Q: The target is a thioredoxin-like fold domain-containing protein from Pseudomonadota: MMRFFLQRFLLVALLMASCAHASKINPALNFQFDGANAKEKNAVILILYTASYCHYCVRVKAEVFNHIADDPKYRNHIILREVIIDSENTLREFGGSIVDHPDFAKKRGVLIVPTLEIVNPNGHELAEPLVGAGISDFYGFYVEQRITDAVNQLNLEKNPS

The starting design is an 80-residue minibinder: DEEEEIKEIAEELKNTKSKEEFLKVLEEKGFQANQFVSAHEIKDKKFLEKWKKRLEKMIDKLTPTMKVLYYYVLRRLKNA

Modelled complex:
Amino acid sequence: MMRFFLQRFLLVALLMASCAHASKINPALNFQFDGANAKEKNAVILILYTASYCHYCVRVKAEVFNHIADDPKYRNHIILREVIIDSENTLREFGGSIVDHPDFAKKRGVLIVPTLEIVNPNGHELAEPLVGAGISDFYGFYVEQRITDAVNQLNLEKNPS
Amino acid sequence: DEEEEIKEIAEELKNTKSKEEFLKVLEEKGFQANQFVSAHEIKDKKFLEKWKKRLEKMIDKLTPTMKVLYYYVLRRLKNA
């Protein structure tokens, strides 16, 4: 009896530790599907623009965005996706076309990474994009502020007047 | 001083003629070139103006890399 509980506890602890060290940010694959899902859940879509081995990008993912992905406070209100500007991977953009990640970022007018864009189900901005990661102690606060602004704006779009 | 050096780097970036040359300048000056998304290819003045305003809102908080982008955007807008 006790050996089975200890074994299950160790498995759970290993899984939790693995989740704590692994990136929880899924690469963008299909923004039309994400839009439909966001509409169903009344959620905002967080688009994090990064580059491979960008040291500020690695830091904000580890310190902020991995925690947001796991936080119950956000789980039902956000869809978090990564667009990797030096990747050859493709995605379906909000309008339905297939593009690669660098071209998507270019079309969105993103000039530098990291950049956080928060959009409604149709890909329209809900809050001012968060650019850069110069102040790590306050970065998480600014991300939370942008999410709050976006959720409020999305609610206004659904309940005008 | 450091501010004038950044402005000179931004001018050199404006004068590059290819993505490869733009990235090479950044690497030679000690910046992470992979932070820049096609800035040399943006021709739309509205995007450049939008980025100018964003960076100015946080002017006291810009990293050296973001300052390079800011002065680059300013120089692009002068010739736009």

How does it sit?

A: All structures and outcomes here are computed, not measured. The binder's third helix lies along a target loop, with binder Q35 and V37 making backbone hydrogen bonds to target V113 and L111. From the fourth and fifth helices, binder W51 and L69 rest against target L111 and I112. At the edges, binder E41 and R54 form salt bridges with target K106 and E128.

Q: With the best design so far as the parent sequence, in which direction does W51->F push predicted binding?

A: Downward, and the mutant has no reliable pose. Binder W51 hydrogen-bonds to the backbone of target G109 and touches V110, L111, I112 and V131. Phenylalanine is smaller and lacks the ring NH, so it probably cannot do both jobs.

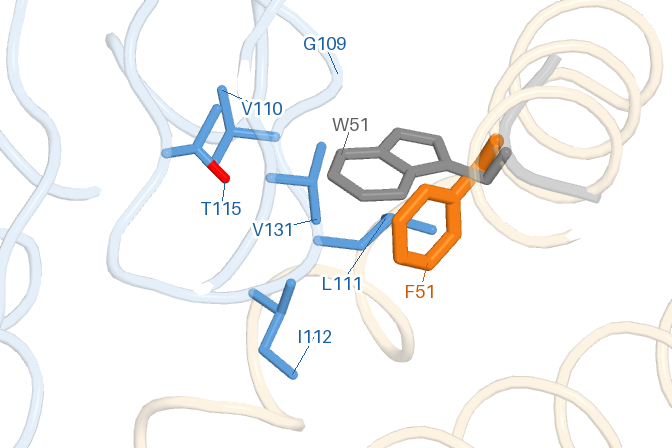
W51->F laid onto the parent's pose near target G109, L111 and V131, with the old side chain gray, the new one orange and target residues blue. These views use one predicted model apiece and draw its polar contacts as dashes; the text follows the consensus of the predictions, so the two can differ.

Q: Is the V37->L, T63->W mutant predicted to bind better or worse than the parent sequence?

A: Worse, with its placement uncertain. Binder V37 nestles among target I85, V110, L111 and I112, while T63, in a loop, meets target G134. Either larger side chain might fit poorly, but the two effects cannot be separated.

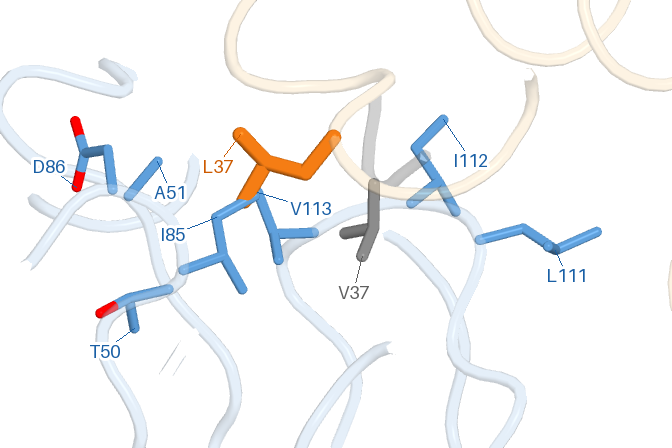
V37->L laid onto the parent's pose near target I85, L111 and I112.

Q: Is it true that Q32->I with R54->L leaves predicted binding unaffected?

A: No, it drops, and no dependable pose emerges. Binder Q32 hydrogen-bonds to the backbone of target H55, and R54 pairs with target E128. Hydrocarbon side chains can make neither interaction, which may explain the decline.

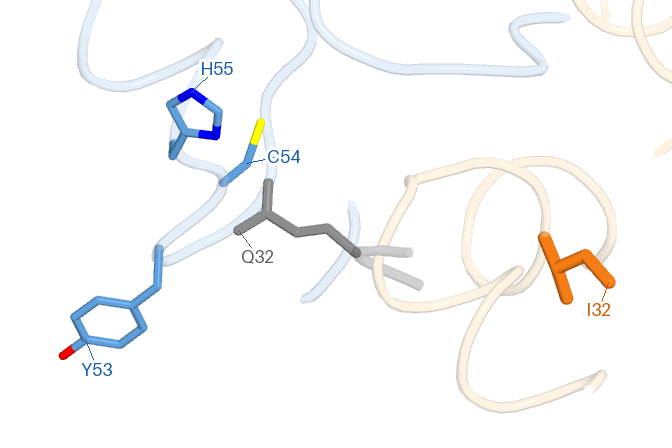
Q32->I laid onto the parent's pose near target Y53, C54 and H55.

Q: Does F47->I with K61->D improve predicted binding over the parent sequence?

A: Yes, greatly, and this mutant becomes the parent sequence. Binder I47 touches target G109 as the phenylalanine does. Binder D61 keeps the lysine's contact with target I135 but loses its hydrogen bond to Y142. These contacts do not explain the gain.

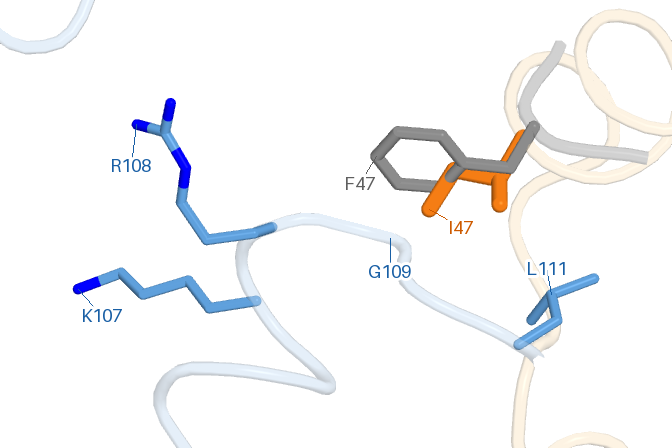
F47->I beside target R108, G109 and L111.

Q: Which way do M58->I and L69->F move predicted binding?

A: Sharply downward, leaving the pose in doubt. Binder M58 only grazes target V131, whereas L69 sits against target L111 and I112. A rigid ring might crowd that pair, though the replacement at 58 could also contribute.

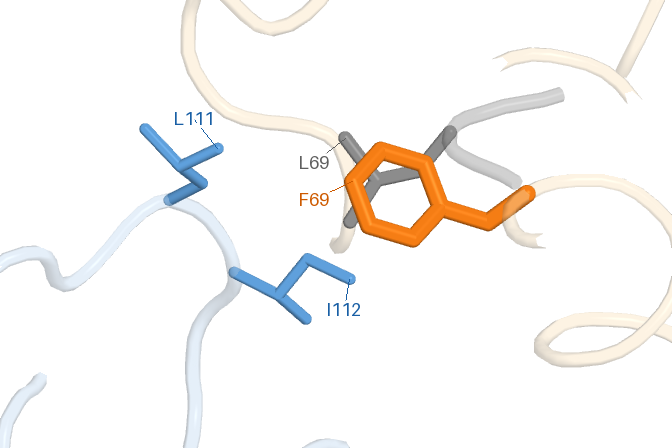
L69->F beside target L111 and I112.

Q: Would the V37->K, E41->D, I42->V mutant bind better or worse?

A: Far worse, by prediction, with no trustworthy pose. Lysine brings a charge to the greasy patch around target I85 and L111. The shorter replacements at binder 41 and 42 may also struggle to reach target K106 and L111, respectively.

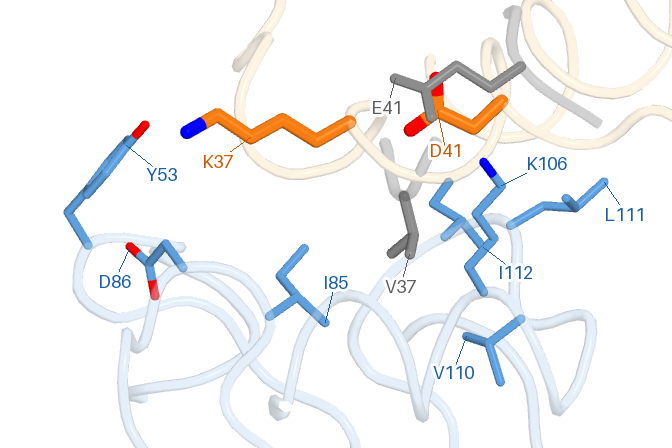
V37->K and E41->D laid onto the parent's pose near target I85, K106 and L111.

Q: Do N34->I, Q35->E and D61->K leave predicted binding unaffected?

A: No, it falls steeply, and the binder finds no convincing position. In the parent sequence, N34 touches target A51, Q35 hydrogen-bonds to the backbone of target V113, and D61 touches target I135. Any of the three replacements could matter.

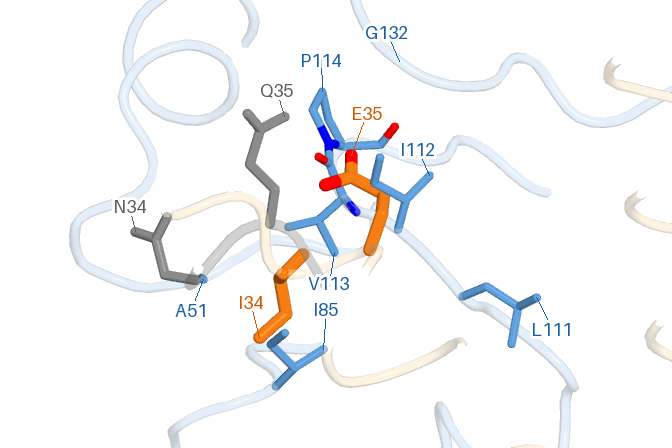
Q35->E and N34->I laid onto the parent's pose near target A51, I112 and V113.

Q: Does N34->F with Q35->E improve predicted binding?

A: No, it declines heavily, again without a credible pose. Glutamate lacks the amide NH2 that glutamine can offer a backbone carbonyl at target V113, although the bulky ring at binder 34 is also a suspect.

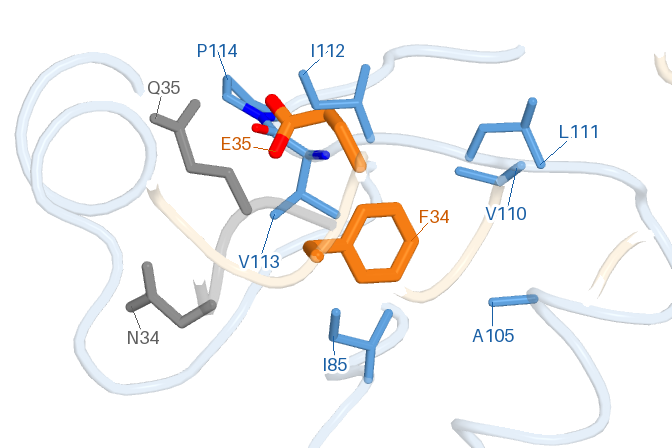
N34->F and Q35->E laid onto the parent's pose near target I85, I112 and V113.

Q: Where does N34->A with Q35->E push predicted binding?

A: Far downward, and the pose stays unresolved. Alanine is too small to make crowding likely, so suspicion falls on the shared glutamate near target V113. Still, each of these mutants also removes binder N34.

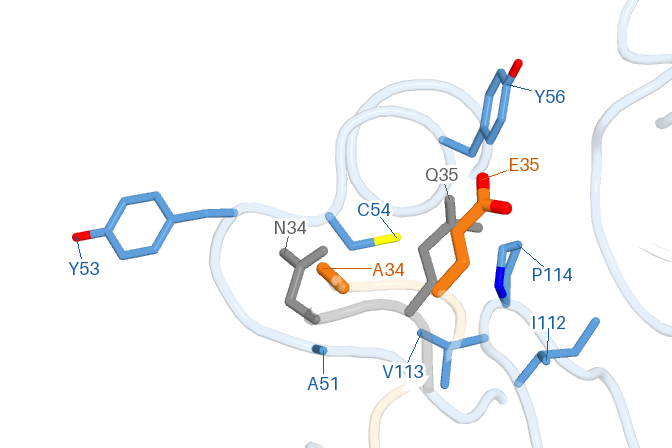
Q35->E and N34->A beside target A51, C54 and V113.

Q: Is the S38->N mutant expected to bind better or worse?

A: Better, so it becomes the parent sequence. Binder N38 keeps the serine's contact with target K106 and adds a hydrogen bond to the V110 backbone, plausibly through its longer reach. That comes despite losing binder E41's salt bridge to K106 and D61's contact with target I135.

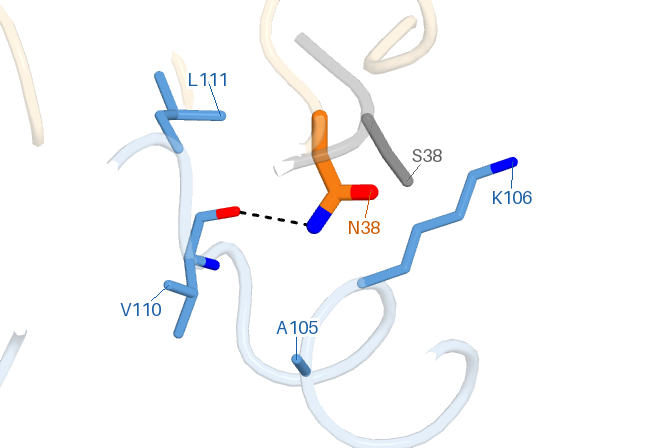
S38->N beside target A105, K106 and V110.

Q: Is predicted binding indifferent to V37->A?

A: No, it rises, and the replacement is kept. The valine touches target I85 and V110 through V113, with a backbone hydrogen bond to L111; alanine retains only I85. Meanwhile binder Q32 gains a hydrogen bond to target H55, and binder N34 shifts from target Y53 to A51. The helix may settle more comfortably, but the contacts alone give no clear reason.

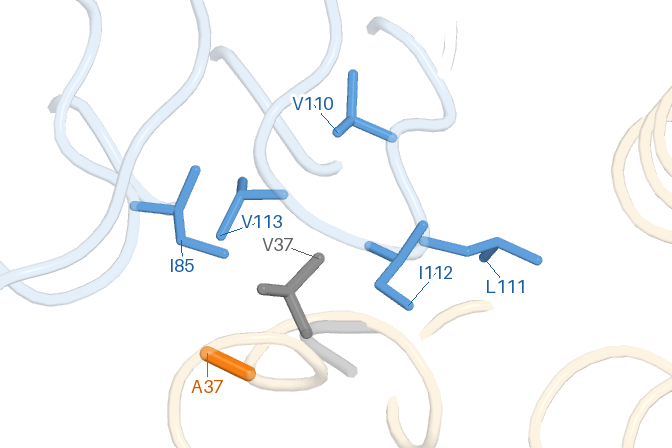
V37->A beside target I85, L111 and V113.

Q: Do N34->R, Q35->R and E41->L improve predicted binding?

A: No, it declines greatly, and the pose shifts. Binder R34 touches target Y53, giving up the asparagine's A51 contact and S52 backbone hydrogen bond. Binder L41 scarcely reaches target K106, and Q32 loses target H55. Binder R35 preserves the hydrogen bonds to target V113, so the trouble may lie elsewhere.

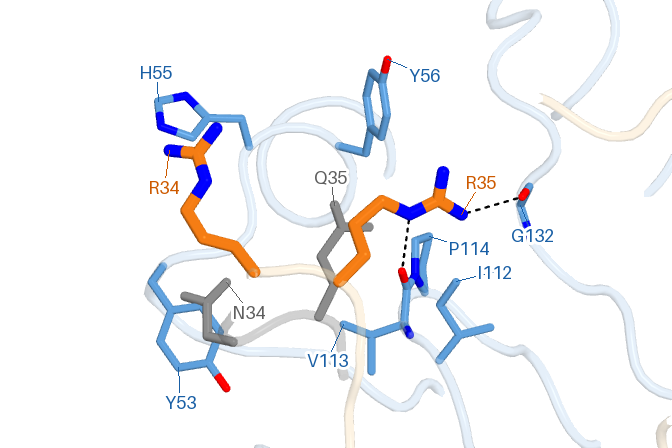
Q35->R and N34->R beside target Y53, Y56 and V113.

Q: In which direction do Q35->R, K43->N and R76->K push predicted binding?

A: Upward, and all three carry forward. Binder R35 keeps the glutamine's contacts with target C54 and V113, hydrogen bonds included, and adds Y56 and I112. Binder M66 also gains target I112. Positions 43 and 76 make no lasting target contact before or after, so the long, hydrogen-donating arginine is the likeliest contributor, though it is not isolated.

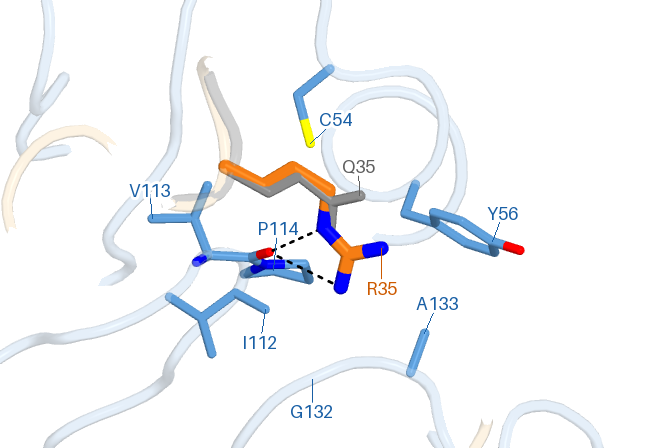
Q35->R beside target C54, Y56, I112 and V113.

Q: Is the N34->W, I47->T mutant predicted to bind better or worse?

A: Much worse. Binder W34 lies against target Y53 and D86 instead of A51, without the hydrogen bond to S52. Binder F36 and A37 lose target I112 and I85, suggesting the large ring disturbs the helix. Binder T47 still touches target G109, but its greater polarity could cost something too.

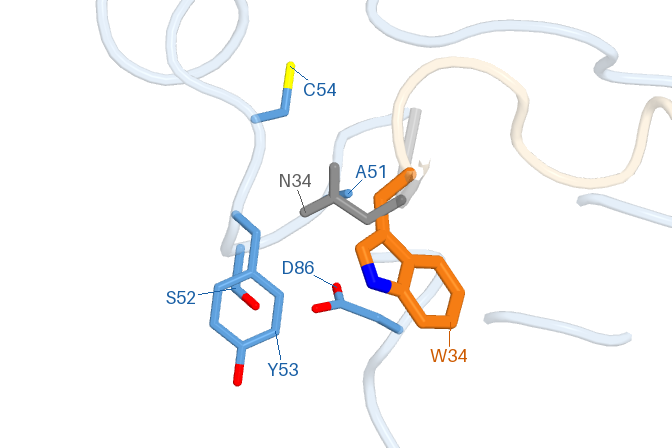
N34->W beside target S52, Y53 and D86.

Q: Is it true that R35->E, E41->Y and R54->Q leave predicted binding unaffected?

A: No, it plunges, and the placement becomes unreliable. Glutamate again removes the side-chain donor near target V113, while the other replacements rule out the salt bridges to target K106 and E128.

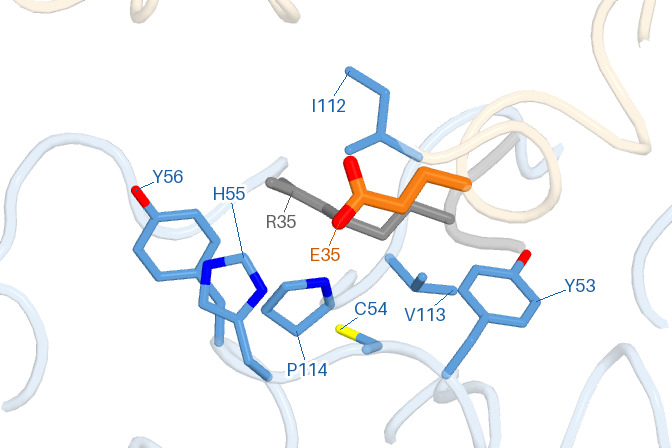
R35->E laid onto the parent's pose near target Y56, I112 and V113.

Q: Do A37->S, R54->W and D61->Y improve predicted binding?

A: No, it is far lower. Binder S37 still touches target I85, and Y61 leans more on target I135. Binder W54 trades the salt bridge to target E128 for packing and a hydrogen bond to the P129 backbone. Binder K50 and K57 gain salt bridges to target E125 and E128, so the contacts do not readily explain the fall.

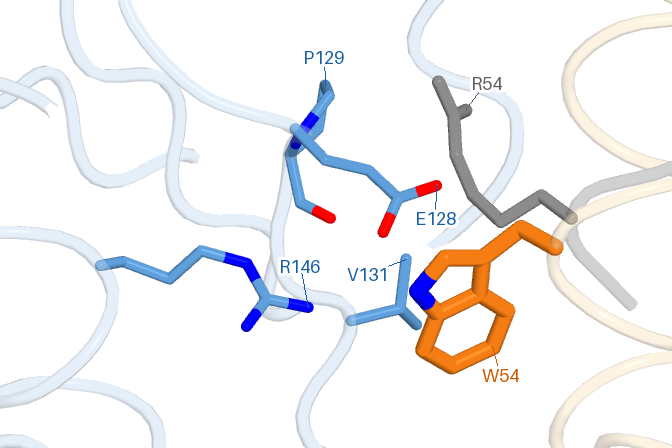
R54->W beside target E128, P129 and V131.

Q: Which way do A37->Q and N38->L move predicted binding?

A: Upward, giving a new parent sequence. Binder Q37 keeps target I85 and reaches D86, while L38 adds target I85 and A105 to its K106 contact. Binder N34 loses target A51. Leucine seems suited to this largely nonpolar patch, and glutamine to its polar rim, but neither can claim the gain alone.

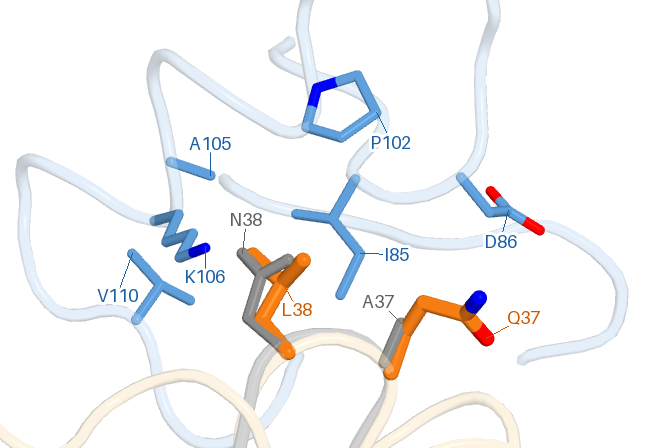
N38->L and A37->Q beside target I85, D86, A105 and K106.

Q: Is the R35->Y, L48->M, L69->V mutant expected to bind better or worse?

A: Far worse, with no well-defined pose. Tyrosine may be too rigid to follow the arginine's path past target Y56 to V113, and valine may fall short of target L111 and I112. Binder L48 only brushes L111, though its replacement cannot be cleared.

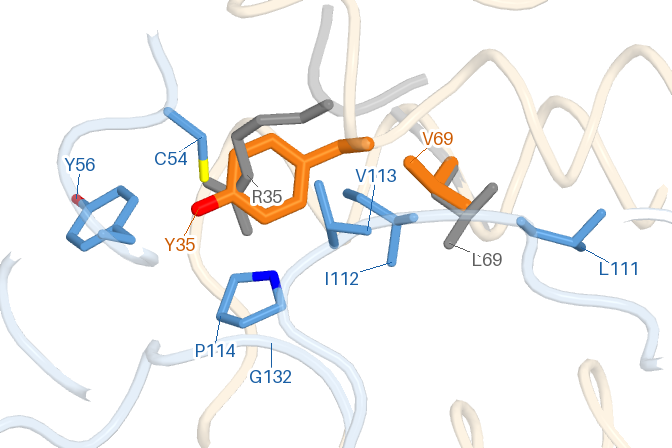
R35->Y and L69->V laid onto the parent's pose near target Y56, I112 and V113.

Q: Which design is best overall?

A: The A37->Q, N38->L mutant, which has a confidently modelled interface and is predicted to bind far better than the start. Its net replacements are Q35->R, V37->Q, S38->L, K43->N, F47->I, K61->D and R76->K.

Its sequence is: DEEEEIKEIAEELKNTKSKEEFLKVLEEKGFQANRFQLAHEINDKKILEKWKKRLEKMIDDLTPTMKVLYYYVLRKLKNA

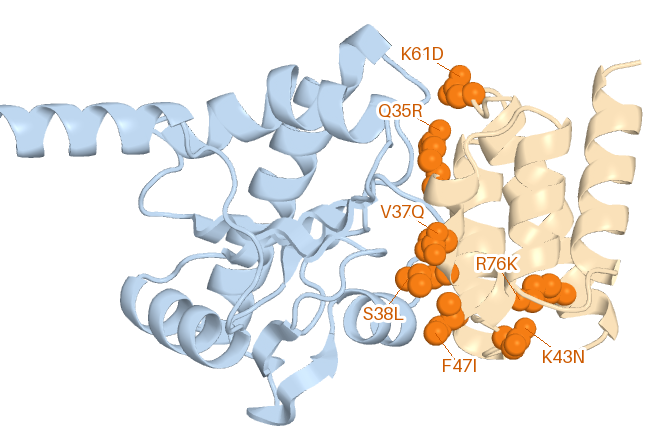
The whole final complex, with the target pale blue, the binder pale orange and side chains that differ from the start as orange spheres.

Q: What does this target want from a binder?

A: The predictions favor nonpolar cover over target L111 and I112, supplied by binder F36, A39, I42, W51, M66 and L69. Tryptophan at 51 also bonds to the target G109 backbone, and is preferred to phenylalanine. At binder 35, they favor a flexible hydrogen-bond donor for target V113, with arginine in the best design.

Around target I85, they favor binder Q37 together with L38; alanine also serves at 37, so size alone is no guide. The best design also has I47 against target G109, N34 bonding to target S52 and D86, and E41 and R54 pairing with target K106 and E128.

They disfavor glutamate at binder 35 and replacing N34, E41, R54 or L69, though those changes only appear in combination with others. Extra contacts alone do not guarantee better predicted binding.